The starting design was a 120-residue nanobody modelled against the glycine cleavage system H protein of Gloeobacter violaceus, where it lay across a group of β-strands and their adjoining loops. Residues are numbered sequentially along each chain, without an antibody numbering scheme.

Target sequence: MALEYPEELKYLDSHEYLRVEGDTVVVGVTSYAVDQLGDIVFVSLPEEGDRINRGDSFGSIESVKAVEELYAPLSGTVLSVNTVAVEDPALIGSDPYGDGWLIKVRLADPADELGETMTAEEYRERVEG

Starting design: EVQLVESGGGLVQAGGSLRLSCAASGFGNSYLVMDWYRQAPGKQRVVVASIFKKGIIEYSNSVKGRFTISRDNAKNTVYLQMNSLKPEDTAVYYCAAVLGVEAGEYEDYWGQGTQVTVSS

Co-folded model of the target and the binder:
Amino acid sequence: MALEYPEELKYLDSHEYLRVEGDTVVVGVTSYAVDQLGDIVFVSLPEEGDRINRGDSFGSIESVKAVEELYAPLSGTVLSVNTVAVEDPALIGSDPYGDGWLIKVRLADPADELGETMTAEEYRERVEG
Amino acid sequence: EVQLVESGGGLVQAGGSLRLSCAASGFGNSYLVMDWYRQAPGKQRVVVASIFKKGIIEYSNSVKGRFTISRDNAKNTVYLQMNSLKPEDTAVYYCAAVLGVEAGEYEDYWGQGTQVTVSS
């Protein structure tokens, strides 16, 4: 079964994706990350209003196999946290690009806050090539 | 019913100051963030300042050091003090609020806007 990498998203080497929606960015983990982790049993996320900085950990994700850090693809302030996914982490594994999103971040200056990211094609080549 | 009403706009000479107010009603202290946006003629609406319920304040680079956002929680009113105004600040200024509703969901509310015109 082939993993999907939506074309409209941007991707990181640490296996987070971002969906840019104006001055708000949705952050989650890729289908590749889900496949590598296996059964997700716990996620630790920041709180609404918390500041995150590009390159720093913003939380962690735990599976039956491993605990991994979640890395901020950008600097900004957390607007929203997916409390449904916190209460039911399996949602992250079953729908990573949809209902399994993790945080939404408000940017004050989007052009200056984004770091280096990959297209879907670049990411697919990196993780599958 | 949630309502946001901006006031304080007008015509001001370059180098001058203006204070905008945004009176909020219908949501009490339930907001996540309150923002000032502006839309210059022919441009997209962009955020210039934000104040989060937890007290974090953010400014766009174009207004840092000149604009100050603040909130009076007792009056549910957000202010934008605009100093050292430039003709480039000419725009319709909008107040916006984001309210949490359920399970990580939120709703955006917008005011009608107030015109700020900075003459040279």
């Amino acid at each position: 079964m082939a993993l999907e990498y939506p074309e409209e998203l941007k991707y990181l080497d640490s296996h987070e994706y971002l969906r840019v929606e104006g001055d708000t960015v949705v952050v989650g983990v890729t289908s590749y990350a889900v496949d590598q982790l296996g059964d997700i049993v716990f996620v630790s996320l920041p709180e609404e209003g918390d500041r995150i900085n590009r390159g720093d950990s913003f939380g962690s994700i735990e599976s039956v196999k491993a605990v991994e850090e979640l890395y901020a693809p950008l600097s900004g302030t957390v607007l929203s946290v997916n409390t449904v996914a916190v209460e039911d982490p399996a949602l992250i594994g079953s729908d990573p690009y949809g209902d399994g999103w993790l945080i939404k971040v408000r940017l004050a200056d989007p052009a200056d806050e984004l770091g280096e990211t990959m297209t879907a094609e670049e990411y697919r080549e990196r993780v599958e090539g | 019913e949630v309502q946001l009403v901006e006031s304080g706009g007008g015509l001001v000479q370059a180098g001058g100051s203006l204070r905008l107010s945004c009176a909020a009603s219908g949501f009490g202290n339930s907001y996540l963030v309150m923002d000032w946006y502006r839309q210059a003629p022919g441009k997209q609406r962009v955020v210039v300042a934000s104040i989060f319920k937890k007290g974090i304040i953010e400014y766009s680079n174009s207004v840092k050091g000149r604009f100050t956002i603040s909130r009076d929680n007792a009056k549910n009113t957000v202010y934008l003090q605009m100093n050292s105004l430039k003709p480039e600040d000419t725009a319709v200024y909008y107040c916006a609020a984001v309210l949490g509703v359920e399970a990580g969901e939120y709703e955006d509310y917008w005011g009608q806007g107030t015109q700020v015109t900075v003459s040279s």

At the centre of the interface, the binder's Leu32, Val33, Val98 and Tyr106 gathered around target Leu79, with Tyr106 also reaching target Lys104. Binder Phe52 rested on the target's Thr77 and Arg106, and binder Asp35 formed a salt bridge with that arginine. In CDR2, Lys54 paired with target Glu47 and Asp50, and Glu58 with target Arg51, while framework residues Tyr37 and Asn61 hydrogen-bonded to target Asp23 and Asp109, respectively. All structures and effects described here were predicted by models, and none was tested in the laboratory.

With Glu58→Gln + Tyr106→Glu, the binder was predicted to grip the target far better. Gln58 exchanged the salt bridge to target Arg51 for a hydrogen bond and kept the bond to target Thr77. It also bonded to the target backbone at Arg106 and Leu107 and lay against Ala108. In CDR3, Glu106 replaced aromatic packing with a salt bridge to target Lys104 and a hydrogen bond to target Ser80. Either mutation could have driven the gain, and both were carried into the template, the best design so far and the basis for the next.

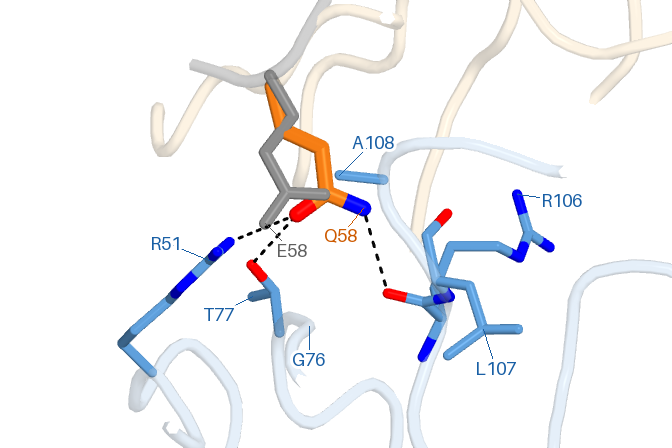
Glu58→Gln is shown near target Arg51, Thr77 and Arg106, with the old side chain in gray, the new one in orange and target residues in blue. Here and below, any dashes link polar atoms that lie close in one sampled model; only those that persist from model to model count as bonds in the text.

Phe52→Leu sharply lowered the predicted affinity. In the template, this CDR2 ring spanned target Thr77, Leu79 and Arg106, whereas the leucine design could not be placed reliably on the target. A broad, flat ring probably covered these strand residues in a way that a smaller, branched side chain could not.

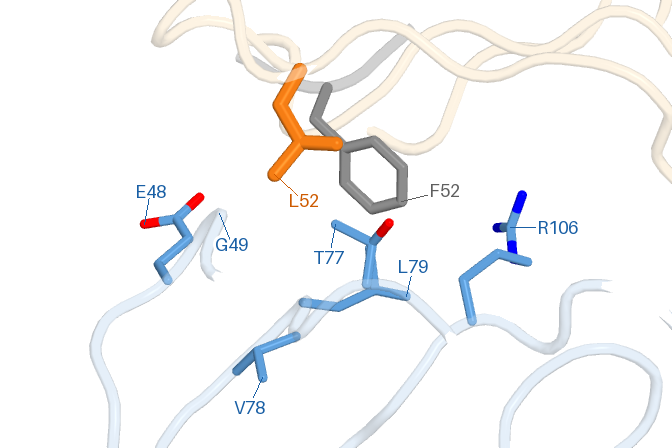
Phe52→Leu is shown beside target Thr77, Leu79 and Arg106.

The computed effect of Ser50→Glu + Glu106→His on binding was detrimental. Ser50 in CDR2 had only grazed target Arg106, and glutamate formed a salt bridge with it. Binder His106, however, lost the bonds to target Lys104 and Ser80 and made only glancing contact. That loss may have outweighed the new charge pair, although the mutations were not examined separately.

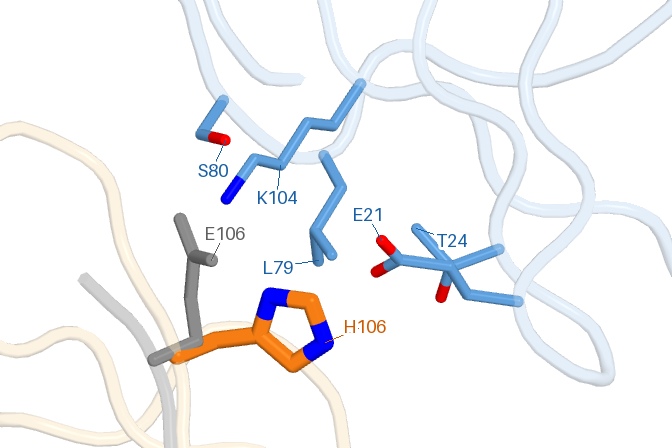
Glu106→His is shown with target Thr24, Leu79, Ser80 and Lys104.

Ser50→Tyr had little effect on predicted binding, and the template was retained. Where serine had scarcely reached the target, tyrosine lay against its Thr77, Arg106 and Ala108, hydrogen-bonding to the threonine and to the arginine's backbone. Meanwhile, binder Gln58 lost its bond to target Thr77, and binder Val33 its contact with target Leu79. The larger side chain appeared to displace about as much as it added.

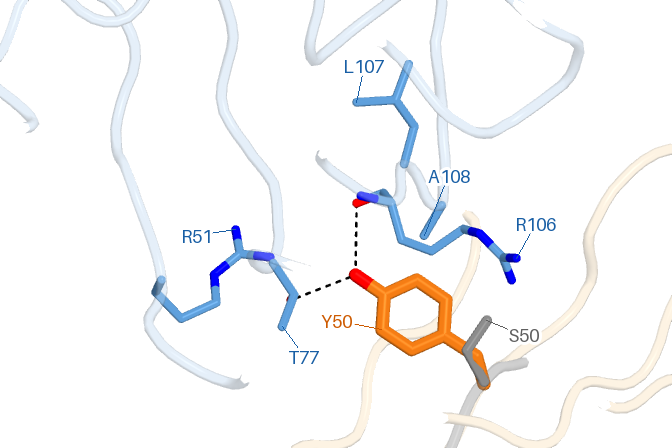
Ser50→Tyr is shown among target Thr77, Arg106 and Ala108.

What Gly100→Arg produced was tighter predicted binding. This CDR3 glycine had made no consistent contact, whereas arginine reached target Glu48 and formed a salt bridge. A long, positively charged side chain plausibly suited this acidic loop, and the design became the template.

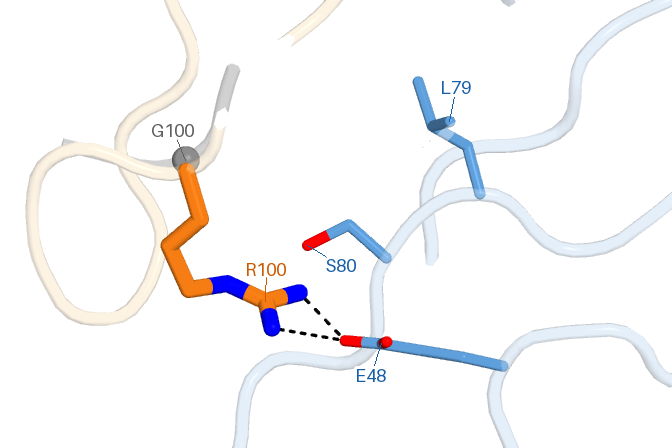
Gly100→Arg is shown with target Glu48, Leu79 and Ser80.

With Lys54→His + Gln58→Glu, the modelled grip on the target was far worse. His54 preserved the hydrogen bond that lysine had made to the backbone of target Glu48. Glu58 regained its salt bridge with target Arg51 but lost the target's Arg106 backbone and Ala108. Unlike glutamine, a charged glutamate cannot donate a hydrogen bond to a backbone carbonyl, which may explain part of the decline. Removing the lysine's charge beside the acidic loop could also have contributed.

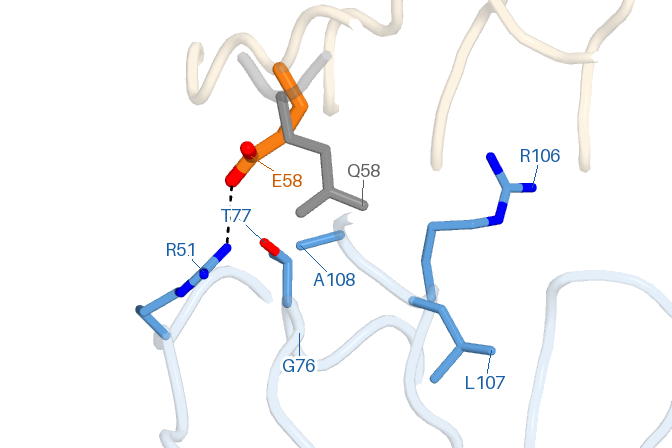
Gln58→Glu is shown near target Arg51, Thr77, Arg106 and Ala108.

Gln58→Met lowered the expected affinity. Methionine settled against target Arg106, Leu107 and Ala108, but gave up the hydrogen bonds to target Arg51, Thr77 and the Arg106 backbone. Binder Asn61 also lost its bond to target Asp109. Nonpolar contact seemed a poor substitute for the amide's polar network.

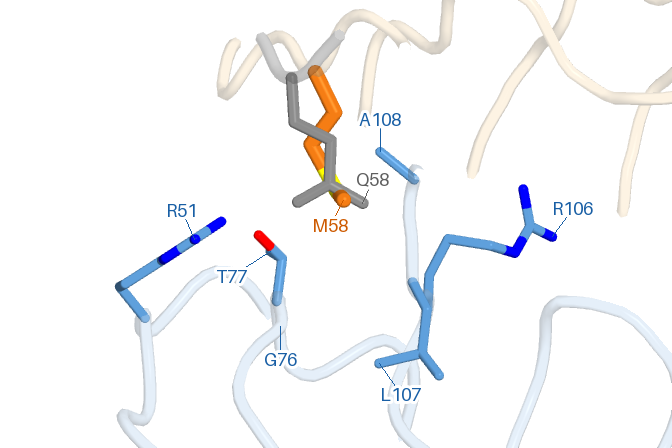
Gln58→Met is shown alongside target Arg106, Leu107 and Ala108.

The predicted effect of Val98→Tyr + Arg100→Tyr was strongly detrimental. In CDR3, Tyr98 made fuller contact with target Leu79 than valine had, and Asp108 gained a salt bridge with target Arg106. Tyr100, however, found no lasting partner in place of the arginine's bridge to target Glu48. Losing that bridge probably contributed, though a cost from the added bulk at position 98 could not be excluded.

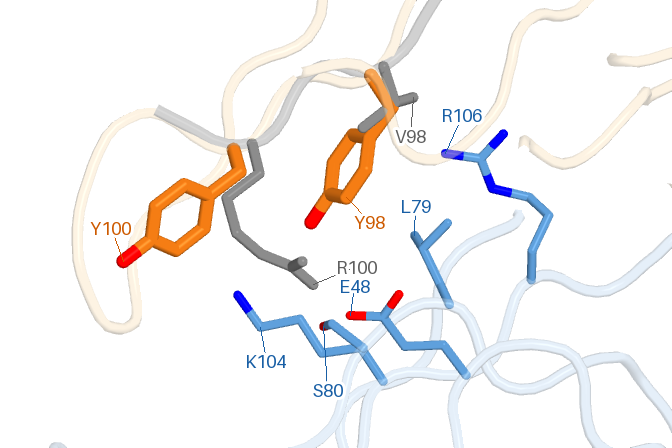
Val98→Tyr + Arg100→Tyr is shown with target Glu48, Leu79 and Arg106.

Asp35→Gln + Phe52→Glu greatly weakened predicted binding, and no dependable binding arrangement emerged. The mutations removed both the CDR1 salt bridge to target Arg106 and the ring that had rested on that arginine and on target Thr77. Given the earlier leucine result, loss of the ring might have sufficed, so the importance of binder Asp35 remained unresolved.

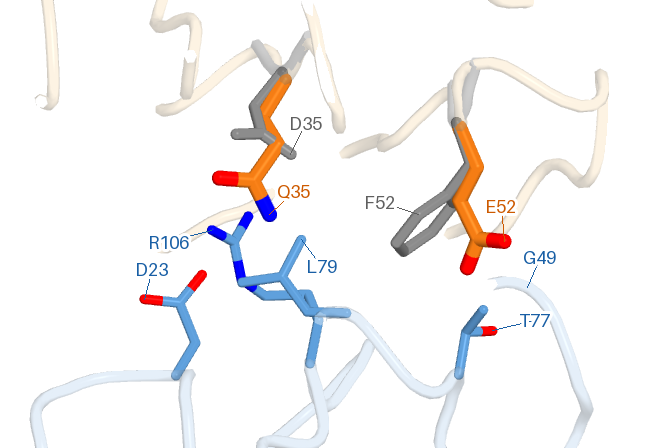
Asp35→Gln + Phe52→Glu is shown laid onto the template's pose, near target Asp23, Thr77 and Arg106.

What Val33→Leu + Gly104→Ser produced was weaker modelled binding. In CDR1, Val33 had touched target Leu79, whereas leucine met target Arg106 instead. In CDR3, Ser104 kept its backbone hydrogen bond to target Lys104 and added contact with target Trp101, while Arg100 gained a bond to target Ser80. The cost may have come from reduced packing on target Leu79 or from losing glycine's flexibility.

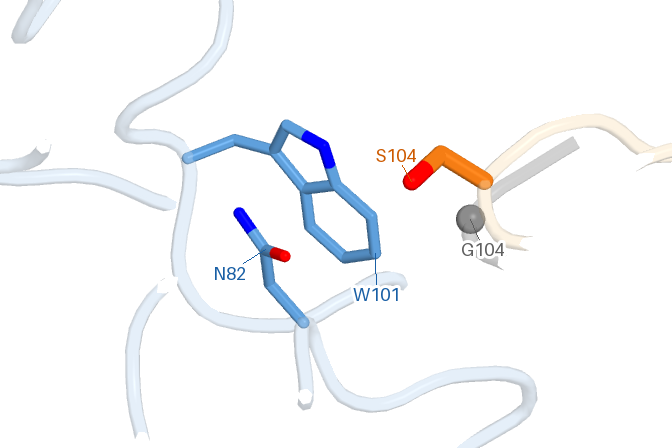
Gly104→Ser is shown beside target Asn82 and Trp101.

With Ser30→Asn + Gln58→Met, the binder was expected to hold the target less well. Neither residue at CDR1 position 30 engaged the target consistently, and methionine again traded glutamine's hydrogen bonds for packing on target Arg106, Leu107 and Ala108. Since Gln58→Met had been unfavorable alone, it was the likely cause.

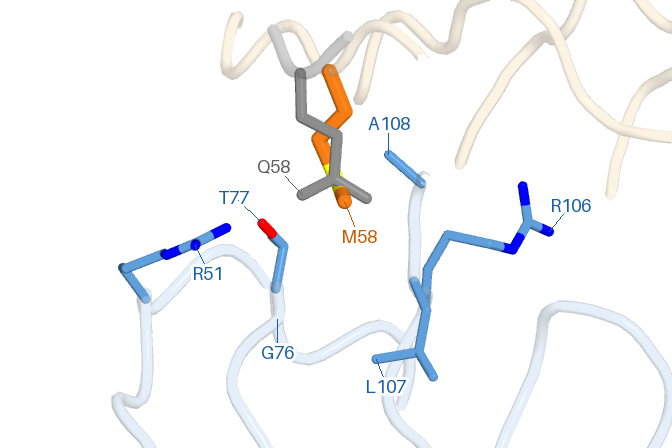
Gln58→Met is shown with target Arg51, Thr77, Arg106 and Ala108.

Ile57→Thr + Ala103→Val raised the predicted affinity. Ala103 in CDR3 had only brushed Val84, in a target helix, and the larger valine packed against it. Position 57 in CDR2 made no regular contact before or after. Elsewhere, binder Ile56 regained contact with target Gly49, and binder Glu106 lost its bond to target Ser80. The new hydrophobic contact offered a plausible explanation, but neither mutation was isolated, and both entered the template.

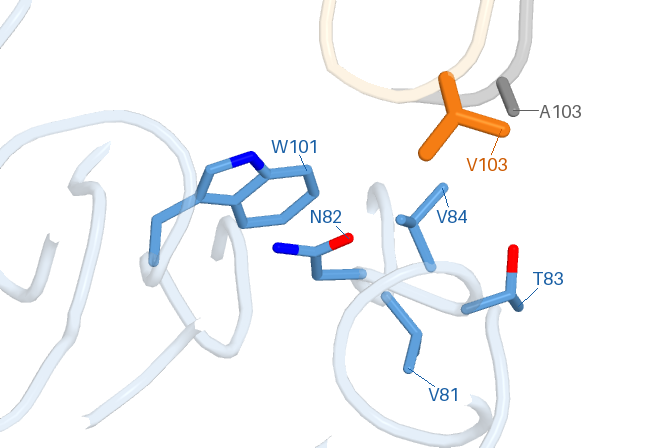
Ala103→Val is shown near target Asn82, Val84 and Trp101.

The computed effect of Ile56→Thr on binding was favorable. Isoleucine had simply leaned on target Gly49, whereas threonine hydrogen-bonded to that residue's backbone and touched target Thr77. Nearby in CDR2, Lys54 exchanged its bond to the backbone of target Glu48 for salt bridges with target Glu47 and Asp50. The smaller, polar residue may have seated the loop better against this acidic edge, and it was carried forward.

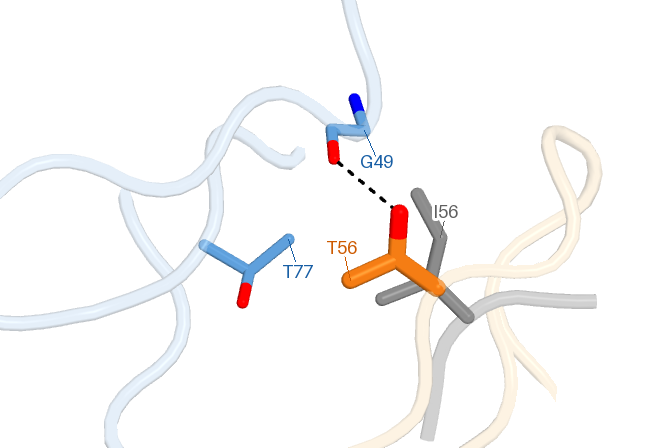
Ile56→Thr is shown with target Gly49 and Thr77.

Val33→Asp severely weakened predicted binding. Valine had rested on target Leu79, but with aspartate the model found no convincing placement for the binder. Burying a carboxylate against a leucine would strip it of water without a compensating partner, which probably disrupted the centre of the interface.

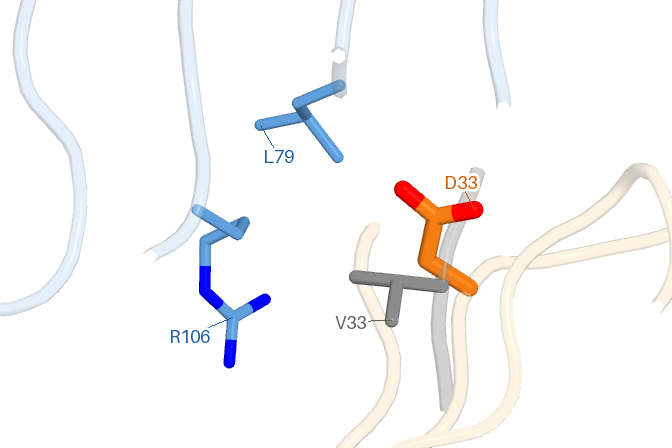
Val33→Asp is shown superimposed on the template's pose, beside target Leu79 and Arg106.

What Lys54→Phe yielded was weaker computed binding. The salt bridges to target Glu47 and Asp50 disappeared, along with the contact on target Gly49, and the ring merely skimmed target Glu48. This acidic patch appeared to reward positive charge over hydrophobic bulk.

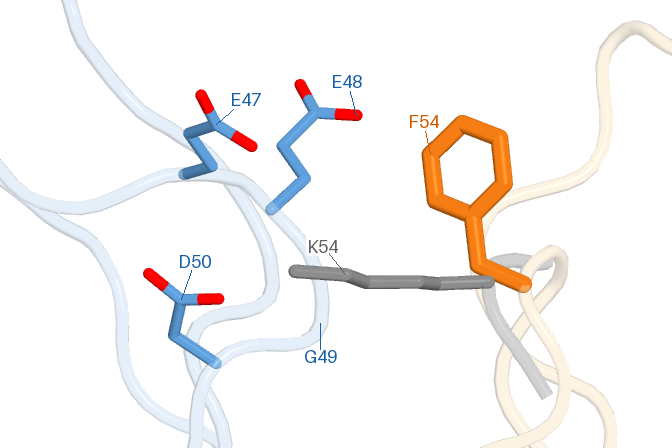
Lys54→Phe is shown near target Glu47, Glu48, Gly49 and Asp50.

With Gln58→Ile, the binder was predicted to grip the target far worse. Isoleucine touched target Thr77 and Ala108 but made none of glutamine's hydrogen bonds. In the framework, Tyr37 lost its bond to target Arg106, and Asn61 shifted from target Asp109 to Asp112. The branched side chain may therefore have disturbed neighbouring contacts as well as removing the polar network.

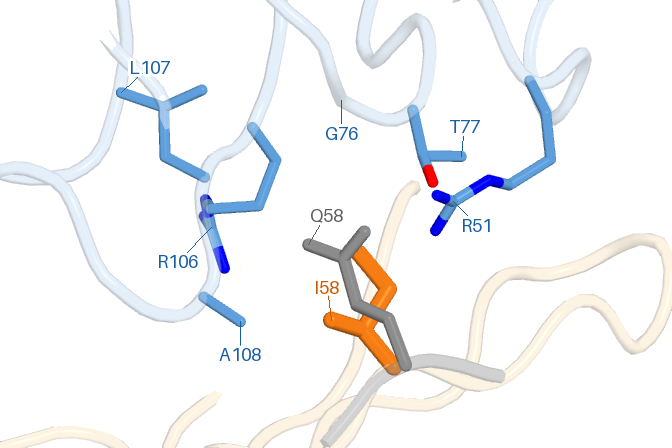
Gln58→Ile is shown among target Arg51, Thr77, Arg106 and Ala108.

Gly104→Phe lowered the modelled affinity. The backbone hydrogen bond to target Lys104 survived, and the ring spread over target Asn82, Val84 and Trp101, but binder Val103 lost its contact with target Val84. Competition with that valine was one possible cause. Since the serine design had also fared worse, albeit with a second mutation, the loop may also have benefited from glycine's small size or flexibility.

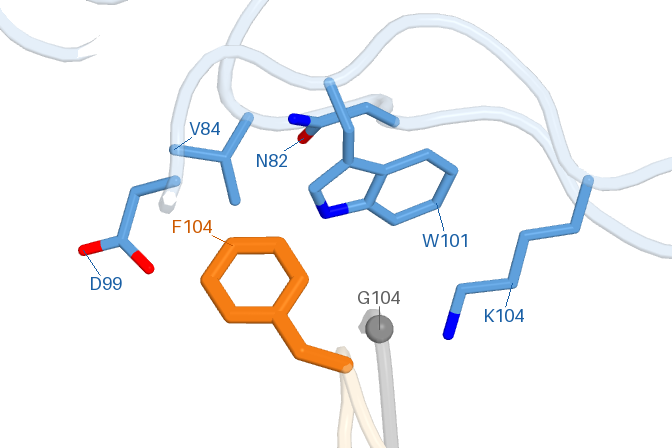
Gly104→Phe is shown with target Asn82, Val84, Trp101 and Lys104.

The best design overall carried Ile56→Thr + Ile57→Thr + Glu58→Gln + Gly100→Arg + Ala103→Val + Tyr106→Glu. It was predicted to bind far better than the starting design, and its interface was modelled with confidence.

Final design: EVQLVESGGGLVQAGGSLRLSCAASGFGNSYLVMDWYRQAPGKQRVVVASIFKKGTTQYSNSVKGRFTISRDNAKNTVYLQMNSLKPEDTAVYYCAAVLRVEVGEEEDYWGQGTQVTVSS

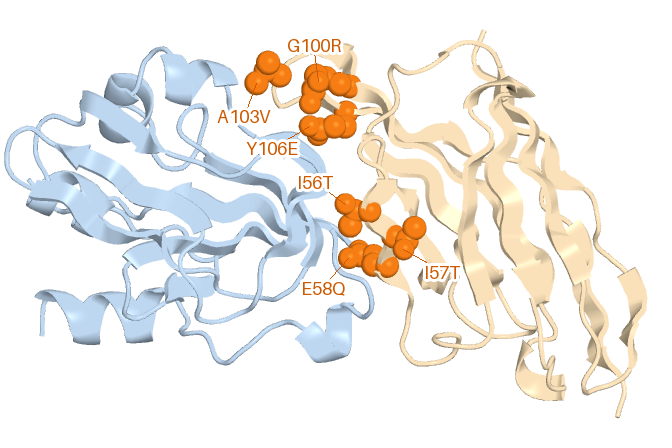
The whole final complex is shown with the target in pale blue, the binder in pale orange and the side chains that differ from the start as orange spheres.

Taken together, the predictions favored a compact hydrophobic centre on target Leu79, supplied by the binder's Leu32, a small nonpolar residue at 33 and an aromatic ring at 52, with binder Asp35 and Tyr37 engaging target Arg106 alongside. Around that centre, they favored specific polar partners: glutamine at 58 for target Arg51, Thr77 and the Arg106 backbone, and threonine at 56 for the backbone of target Gly49. The preferred designs also matched the target's charges, with lysine at 54 and arginine at 100 facing its Glu47, Glu48 and Asp50. Glutamate at 106 opposite target Lys104 and valine at 103 against target Val84 belonged to favored designs too, although each arrived with another mutation.

The predictions disfavored charge in the hydrophobic centre, loss of the ring at binder position 52, nonpolar replacements at 54 or 58, and a bulky residue in place of glycine at 104. Larger side chains, such as tyrosine at 50 or phenylalanine at 104, brought no predicted benefit when their new contacts came at the expense of existing ones.